The target is a PKD domain-containing protein from Actinomadura.

Target sequence: MCAPTGGADHCITVSVPAPVRTPTAAVAEMARDAIALPPPRPRTSPRGRTWVRFPTHLWIDGISWRTRSASVAVDGQAVTITGRPTHVTWDLGETTLTCDGPGVPYTRRATGASCAHAFARATPGPFAVTATVHYAVAWTCRGACDAPGGSFDPLPASGTVALRVSEIQTGTTP

Starting binder sequence: ELRFYFREGLATAREVIEELPEELDEDEADDRLEQLVAAITDDPEQRREALRLLREAVERRRR

This is the structural model for those sequences.
Amino acid sequence: MCAPTGGADHCITVSVPAPVRTPTAAVAEMARDAIALPPPRPRTSPRGRTWVRFPTHLWIDGISWRTRSASVAVDGQAVTITGRPTHVTWDLGETTLTCDGPGVPYTRRATGASCAHAFARATPGPFAVTATVHYAVAWTCRGACDAPGGSFDPLPASGTVALRVSEIQTGTTP
Amino acid sequence: ELRFYFREGLATAREVIEELPEELDEDEADDRLEQLVAAITDDPEQRREALRLLREAVERRRR
Repeated sequence: MCAPTGGADHCITVSVPAPVRTPTAAVAEMARDAIALPPPRPRTSPRGRTWVRFPTHLWIDGISWRTRSASVAVDGQAVTITGRPTHVTWDLGETTLTCDGPGVPYTRRATGASCAHAFARATPGPFAVTATVHYAVAWTCRGACDAPGGSFDPLPASGTVALRVSEIQTGTTP
Repeated sequence: ELRFYFREGLATAREVIEELPEELDEDEADDRLEQLVAAITDDPEQRREALRLLREAVERRRR
């Protein structure tokens, strides 16, 4: 290291870097990347085939309409992220429909808000109806955190089901 | 006149009835018939007659 005579310019002090704490926002991003948002399974009534002007009811399985969470712990910071479903958008081909809930199957006993559409146009064959669940995303942090919580932009999860729209035939005889 | 207009519509209604989910009870199935009739015509008199005919057809099939 240092020589007693004139070696001072060869003496270096090796400093051990102070531990660098991961910013809380970065830990929250790790939690966001870890959250599992399974694709919804969209359902229709009638199933597989419907008709122009005949109301088609739309819903997703209840397992897809649940709060989701994940946790990550780094550098004495424990972040819990939560995704809460807020609405479903339905790409129906001829239009996009927004429903504030998961829908309900057709039934007179349903107590939830229904989600339904009467198609205006027949389709040449089956097409994919896409349901997208939108999750509001918020997080909290415990421990040596820079911030107690925050939010992210909503996260989507999408699934499809096949549907064909047929015309209700009204005929005239020549 | 009414029966000529409904001939093709009743054929379509038969297809819809056959494809309705079997888990629907009688009241739910009847509500779907009303929705179907509304899809066929806007005329209240035609709706009433079509619904009567469709209900009779459903009853005959269930026997």

All structures and outcomes here are computed predictions, not laboratory measurements.

What does E23G+L36F+Q46E do to the starting binder? The predicted effect is positive, and this variant becomes the current lead. In the binder's second helix, Leu36 touches only the target's Phe54, whereas the larger Phe36 also reaches Trp51 and Ile168, plausibly filling this hydrophobic patch better. Glu46, in the third helix, gains a hydrogen bond to the target's Thr170, while position 23 makes no lasting contact either way. No single replacement can take the credit.

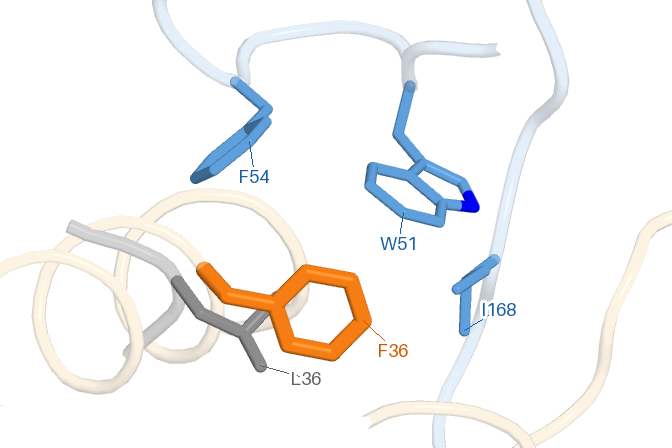
L36F beside Trp51, Phe54 and Ile168, with the old side chain gray, the new one orange and target residues blue. In every panel, a dashed line is a polar contact in that particular model; some don't hold up in repeat predictions, and the text doesn't count them.

How does the current lead take F6R+D31F+R32V? The combination is predicted to be severely damaging, and no reliable pose emerges. In the lead, Phe6 touches the target's Ile168, Asp31 forms a salt bridge with its Arg108, and Arg32 hydrogen-bonds to its Ser45 and Pro55 while lying against Phe54 and Tyr106. Hydrophobic side chains at 31 and 32 cannot supply those polar links, which may contribute.

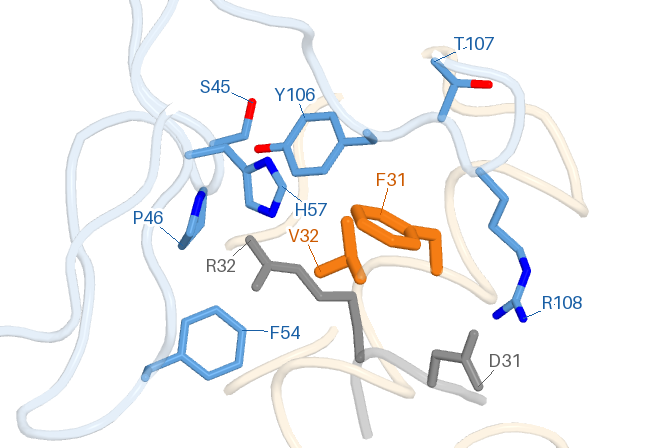
R32V and D31F near the target's Ser45, Phe54, Tyr106 and Arg108.

What about E1M+F6A+Q35R? Predicted affinity is far lower, with no dependable placement on the target. The lead's Glu1 pairs with the target's Thr173 through backbone atoms, which methionine also has. Likelier causes are shrinking Phe6, or putting a positive charge near an arginine-rich surface where Gln35 rests on the target's Phe54 and Pro55.

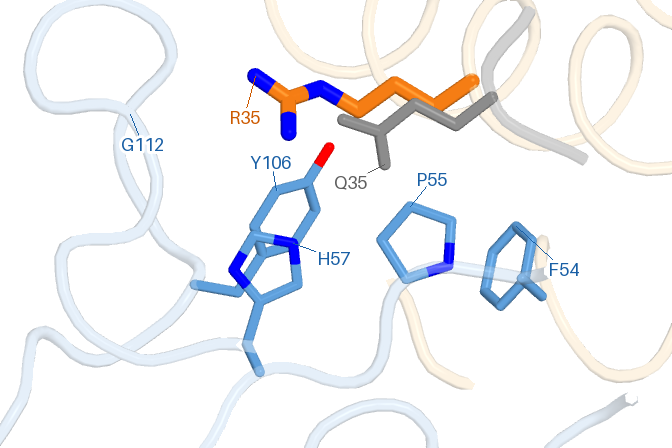
Q35R near the target's Phe54, Pro55 and Tyr106.

Does E19Q+R32M+I40Q help or hurt? It is expected to hurt greatly, leaving the pose uncertain. Neutral Gln19 cannot repeat Glu19's salt bridge to the target's Arg49, and Met32 lacks arginine's hydrogen-bonding tip. Gln40 puts a polar group where Ile40 sits against the target's Ile168 and Thr170. Their effects cannot be separated.

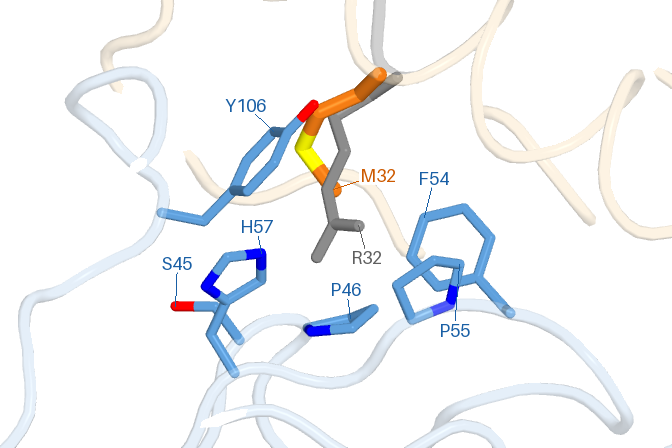
R32M near the target's Ser45, Phe54, Pro55 and Tyr106.

How does E19V+L20I+A39E fare? It is predicted to be strongly deleterious, without a trustworthy pose. In the lead's first helix, Glu19 and Leu20 both touch the target's Trp51, and the two beta-branched substitutes may suit a helix poorly. Glu39 may also crowd the spot where the small Ala39 meets the target's Arg53 and Phe54.

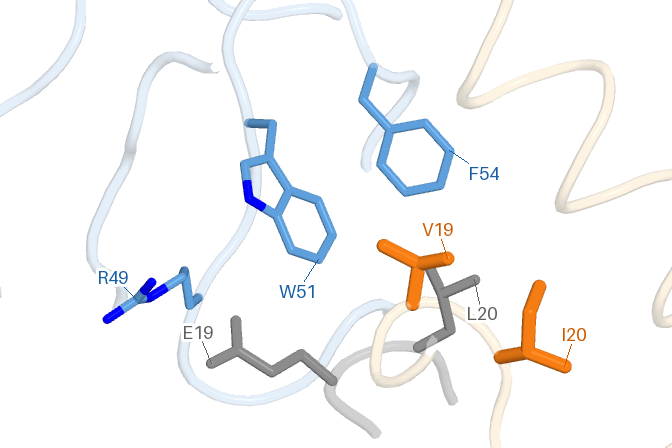
E19V and L20I, overlaid on the lead's pose, near the target's Arg49, Trp51 and Phe54.

What follows from F6P+E19I+Q35D? The predicted effect is strongly positive, making this the current lead. The binder shifts, and Ile19 trades glutamate's contacts with the target's Arg49 and Trp51 for packing against Pro46 and Phe54, while the binder's Glu15 takes over the Arg49 salt bridge. Asp35 leaves the target's Phe54 and Pro55 to pair with Arg108. Pro6 gives up the Ile168 contact, and the binder's first strand loses its backbone bonds to the target. Neither Phe6 nor Glu19 is therefore indispensable.

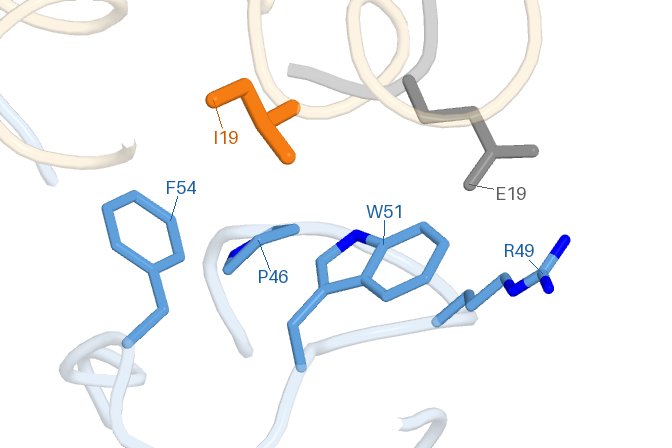
E19I among the target's Pro46, Arg49, Trp51 and Phe54.

What happens with Y5F+E8K+E15N? Predicted affinity falls sharply, and the pose is unresolved. The lead's Tyr5 only grazes the target's Thr170 and Gly171, and Glu8 has no lasting partner. Asn15 cannot keep the salt bridge to the target's Arg49, and losing two acids while adding a lysine may disfavor this positively charged surface.

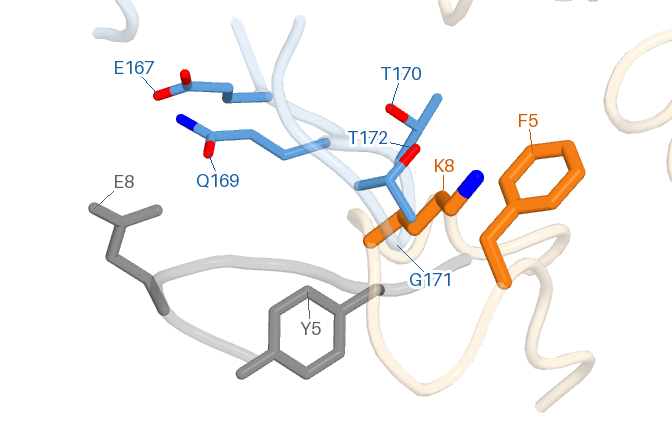
Y5F and E8K, overlaid on the lead's pose, near the target's Gln169, Thr170 and Gly171.

And R7D+R32N+I40P? This set is predicted to be highly damaging, with no convincing pose. The binder's Arg7 has no stable contact to lose, but Asn32 is probably too short to reach the target's Ser45, Phe54 and Tyr106 as arginine does. Proline may distort the second helix where Ile40's backbone bonds to the target's Arg53.

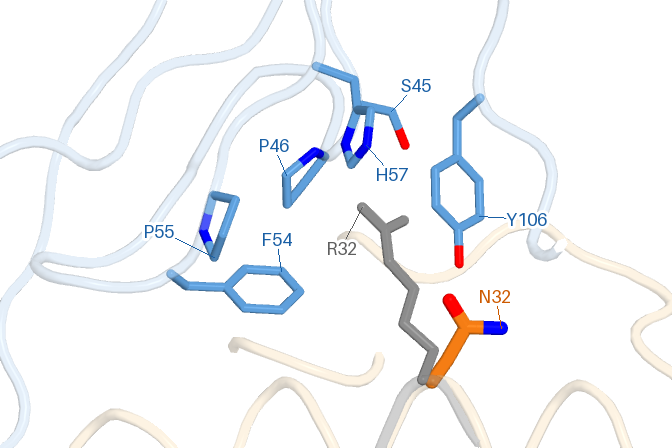
R32N, overlaid on the lead's pose, near the target's Ser45, Phe54 and Tyr106.

Where does E28K+F36Y+D43S leave the design? The predicted effect is strongly negative. Binder positions 28 and 43 have no persistent contacts before or after. Tyr36 keeps the target's Trp51 and Phe54 but loses Ile168, and the binder moves, shedding several first-helix contacts. A hydroxyl may suit this hydrophobic patch poorly, though the charge changes could also matter.

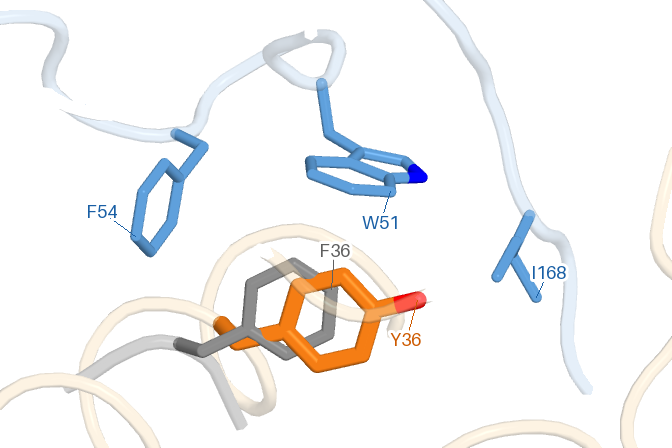
F36Y beside the target's Trp51, Phe54 and Ile168.

What is the effect of F4W+P6K+R32Y? It is expected to hurt considerably. Tyr32 preserves packing against the target's Phe54 and Tyr106 but drops the hydrogen bonds to Ser45. Trp4 keeps the target's Ile168 but loses Thr170, and position 6 remains unengaged. New salt bridges elsewhere apparently do not compensate, hinting that position 32 needs more than bulk.

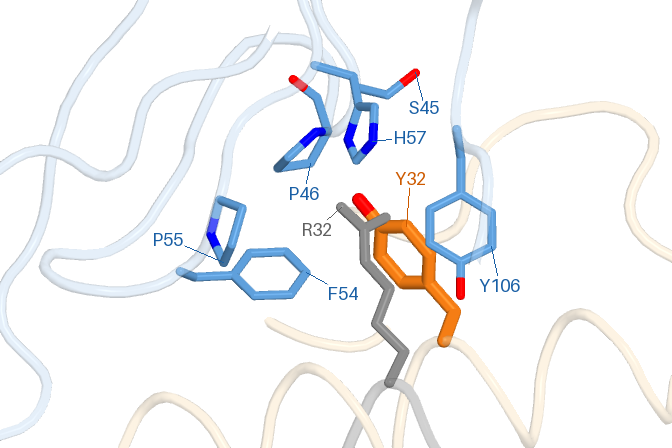
R32Y near the target's Ser45, Phe54 and Tyr106.

How does I19M+D43L+E46R compare with the current lead? Its predicted affinity is much lower. Met19 lies against the target's Arg49 and Trp51 instead of Pro46 and Phe54, and position 43 still has no regular partner. Arg46 loses glutamate's hydrogen bond to the target's Thr170 and reverses the charge, a plausible source of the drop.

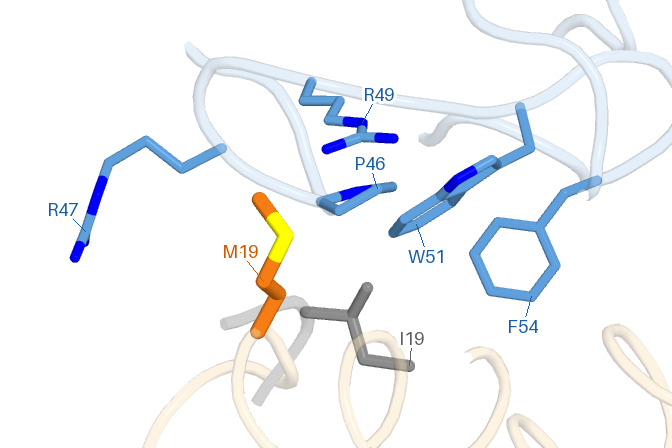
I19M among the target's Pro46, Arg49, Trp51 and Phe54.

What does A11Y+E46Q bring? It is predicted to be very deleterious, and no credible pose results. Tyr11 adds bulk to a binder loop at a position with no sustained contact. Gln46 restores the starting residue, which made no lasting bond to the target's Thr170. That fits a preference for glutamate, although the tyrosine could equally be responsible.

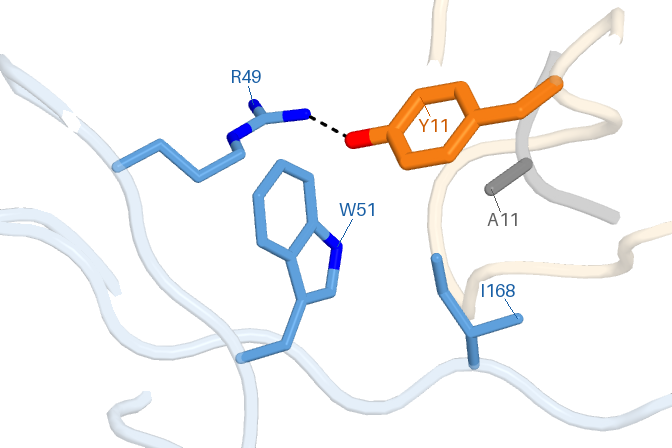
A11Y with the target's Arg49, Trp51 and Ile168.

What comes of Y5F+D31E? The pair is predicted to be neutral, so the lead stays. Phe5 settles against the target's Thr170, and Glu31 swaps aspartate's contact with the target's Arg108 for a salt bridge to Arg109. The binder's first strand gains backbone bonds without a net benefit. Y5F appears tolerated, which points to E8K or E15N in the earlier loss.

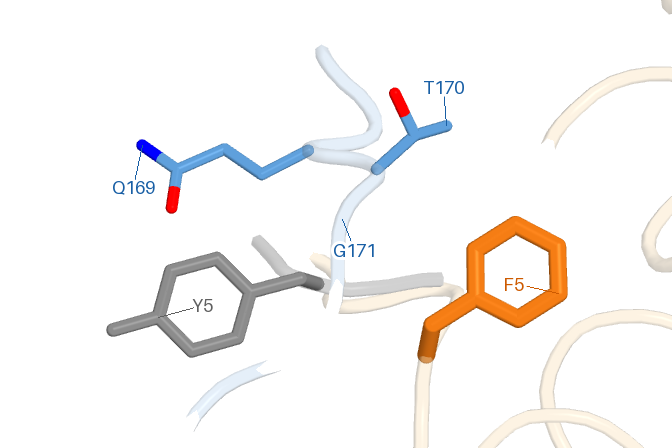
Y5F beside the target's Gln169, Thr170 and Gly171.

How about A11M+P21L+D31N? Predicted affinity is lower. Met11 merely brushes the target's Arg49, Leu21 loses proline's contact with the target's Tyr106, and Asn31 lets go of its Arg108. The binder shifts, gaining strand pairing but losing first-helix contacts. Since glutamate is tolerated at 31, the missing negative charge may matter.

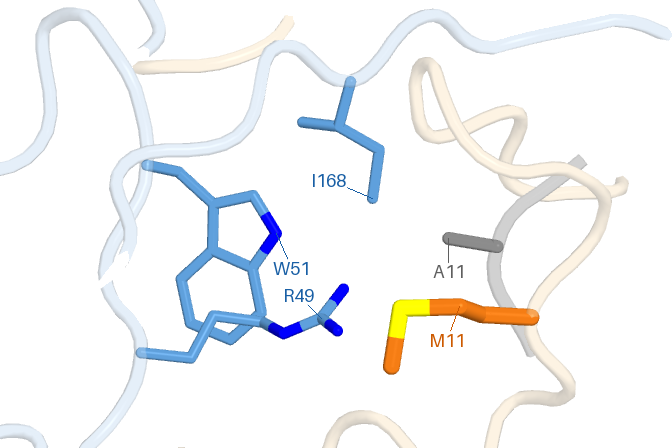
A11M with the target's Arg49, Trp51 and Ile168.

What changes with F4T+E8Y+V16A? The variant is predicted to be markedly damaging. Thr4 loses phenylalanine's packing against the target's Ile168 and Thr170, Ala16 no longer reaches its Trp51, and Tyr8 only skims its Gly171. The pose moves, perhaps because two hydrophobic side chains shrink at once.

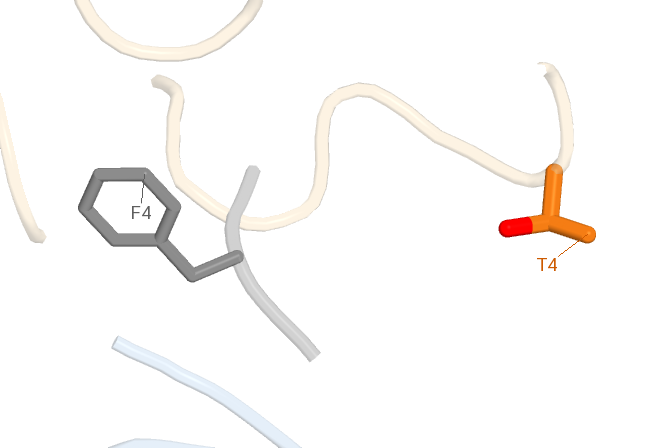
F4T, with the old binder overlaid on the new pose and no target residue near enough to draw.

What does P21I+D25G do? It is predicted to be advantageous and becomes the current lead. Ile21 loses proline's contact with the target's Tyr106, and loop position 25 has no steady partner either way. The binder shifts, and its Glu1 and Arg3 regain backbone bonds to the target's Thr173 and Gly171, at the cost of some first-helix contacts. A similar exchange accompanies A11M+P21L+D31N, so these contacts alone do not explain the gain. Removing proline and adding glycine may let the helices settle differently.

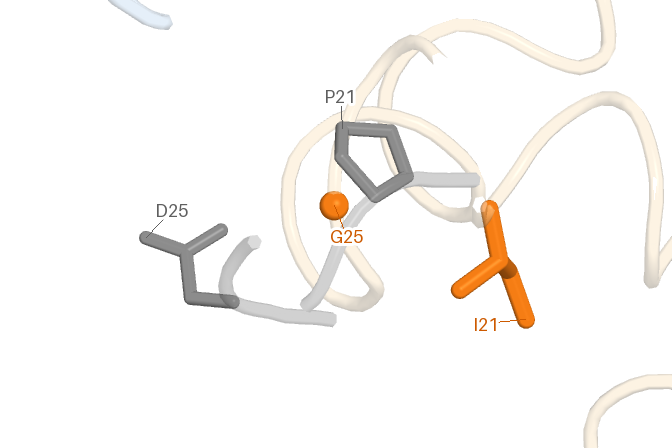
P21I and D25G, with the old binder overlaid on the new pose and no target residue near enough to draw.

This variant is the best overall, with a confidently modelled interface and far higher predicted affinity than the start. It carries F6P+E19I+P21I+E23G+D25G+Q35D+L36F+Q46E.

Final sequence: ELRFYPREGLATAREVIEILIEGLGEDEADDRLEDFVAAITDDPEERREALRLLREAVERRRR

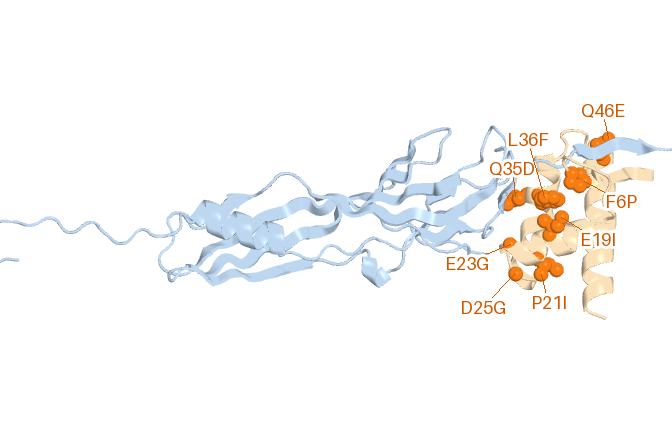
The final complex, with the target pale blue, the binder pale orange and side chains that differ from the start as orange spheres.

What does this target want from a binder? The predictions favor hydrophobic cover for its Trp51, Phe54 and Ile168, centered on the binder's Phe36 and supported by Ile19, Leu20, Leu24, Ala39 and Ile40. The binder's first strand pairs with target residues 169 to 173 through backbone bonds. Arg32 combines packing with hydrogen bonding, and every variant that replaces it is predicted to do far worse. Acids are favored at 31, beside the target's Arg108, and at 46, which bonds to its Thr170.

The predictions caution against adding positive charge near the target's arginines, placing polar groups on its hydrophobic patch, shrinking the binder's Phe4 and Val16 together, or putting proline at 40. Because replacements always come in groups, these single-position preferences remain inferences.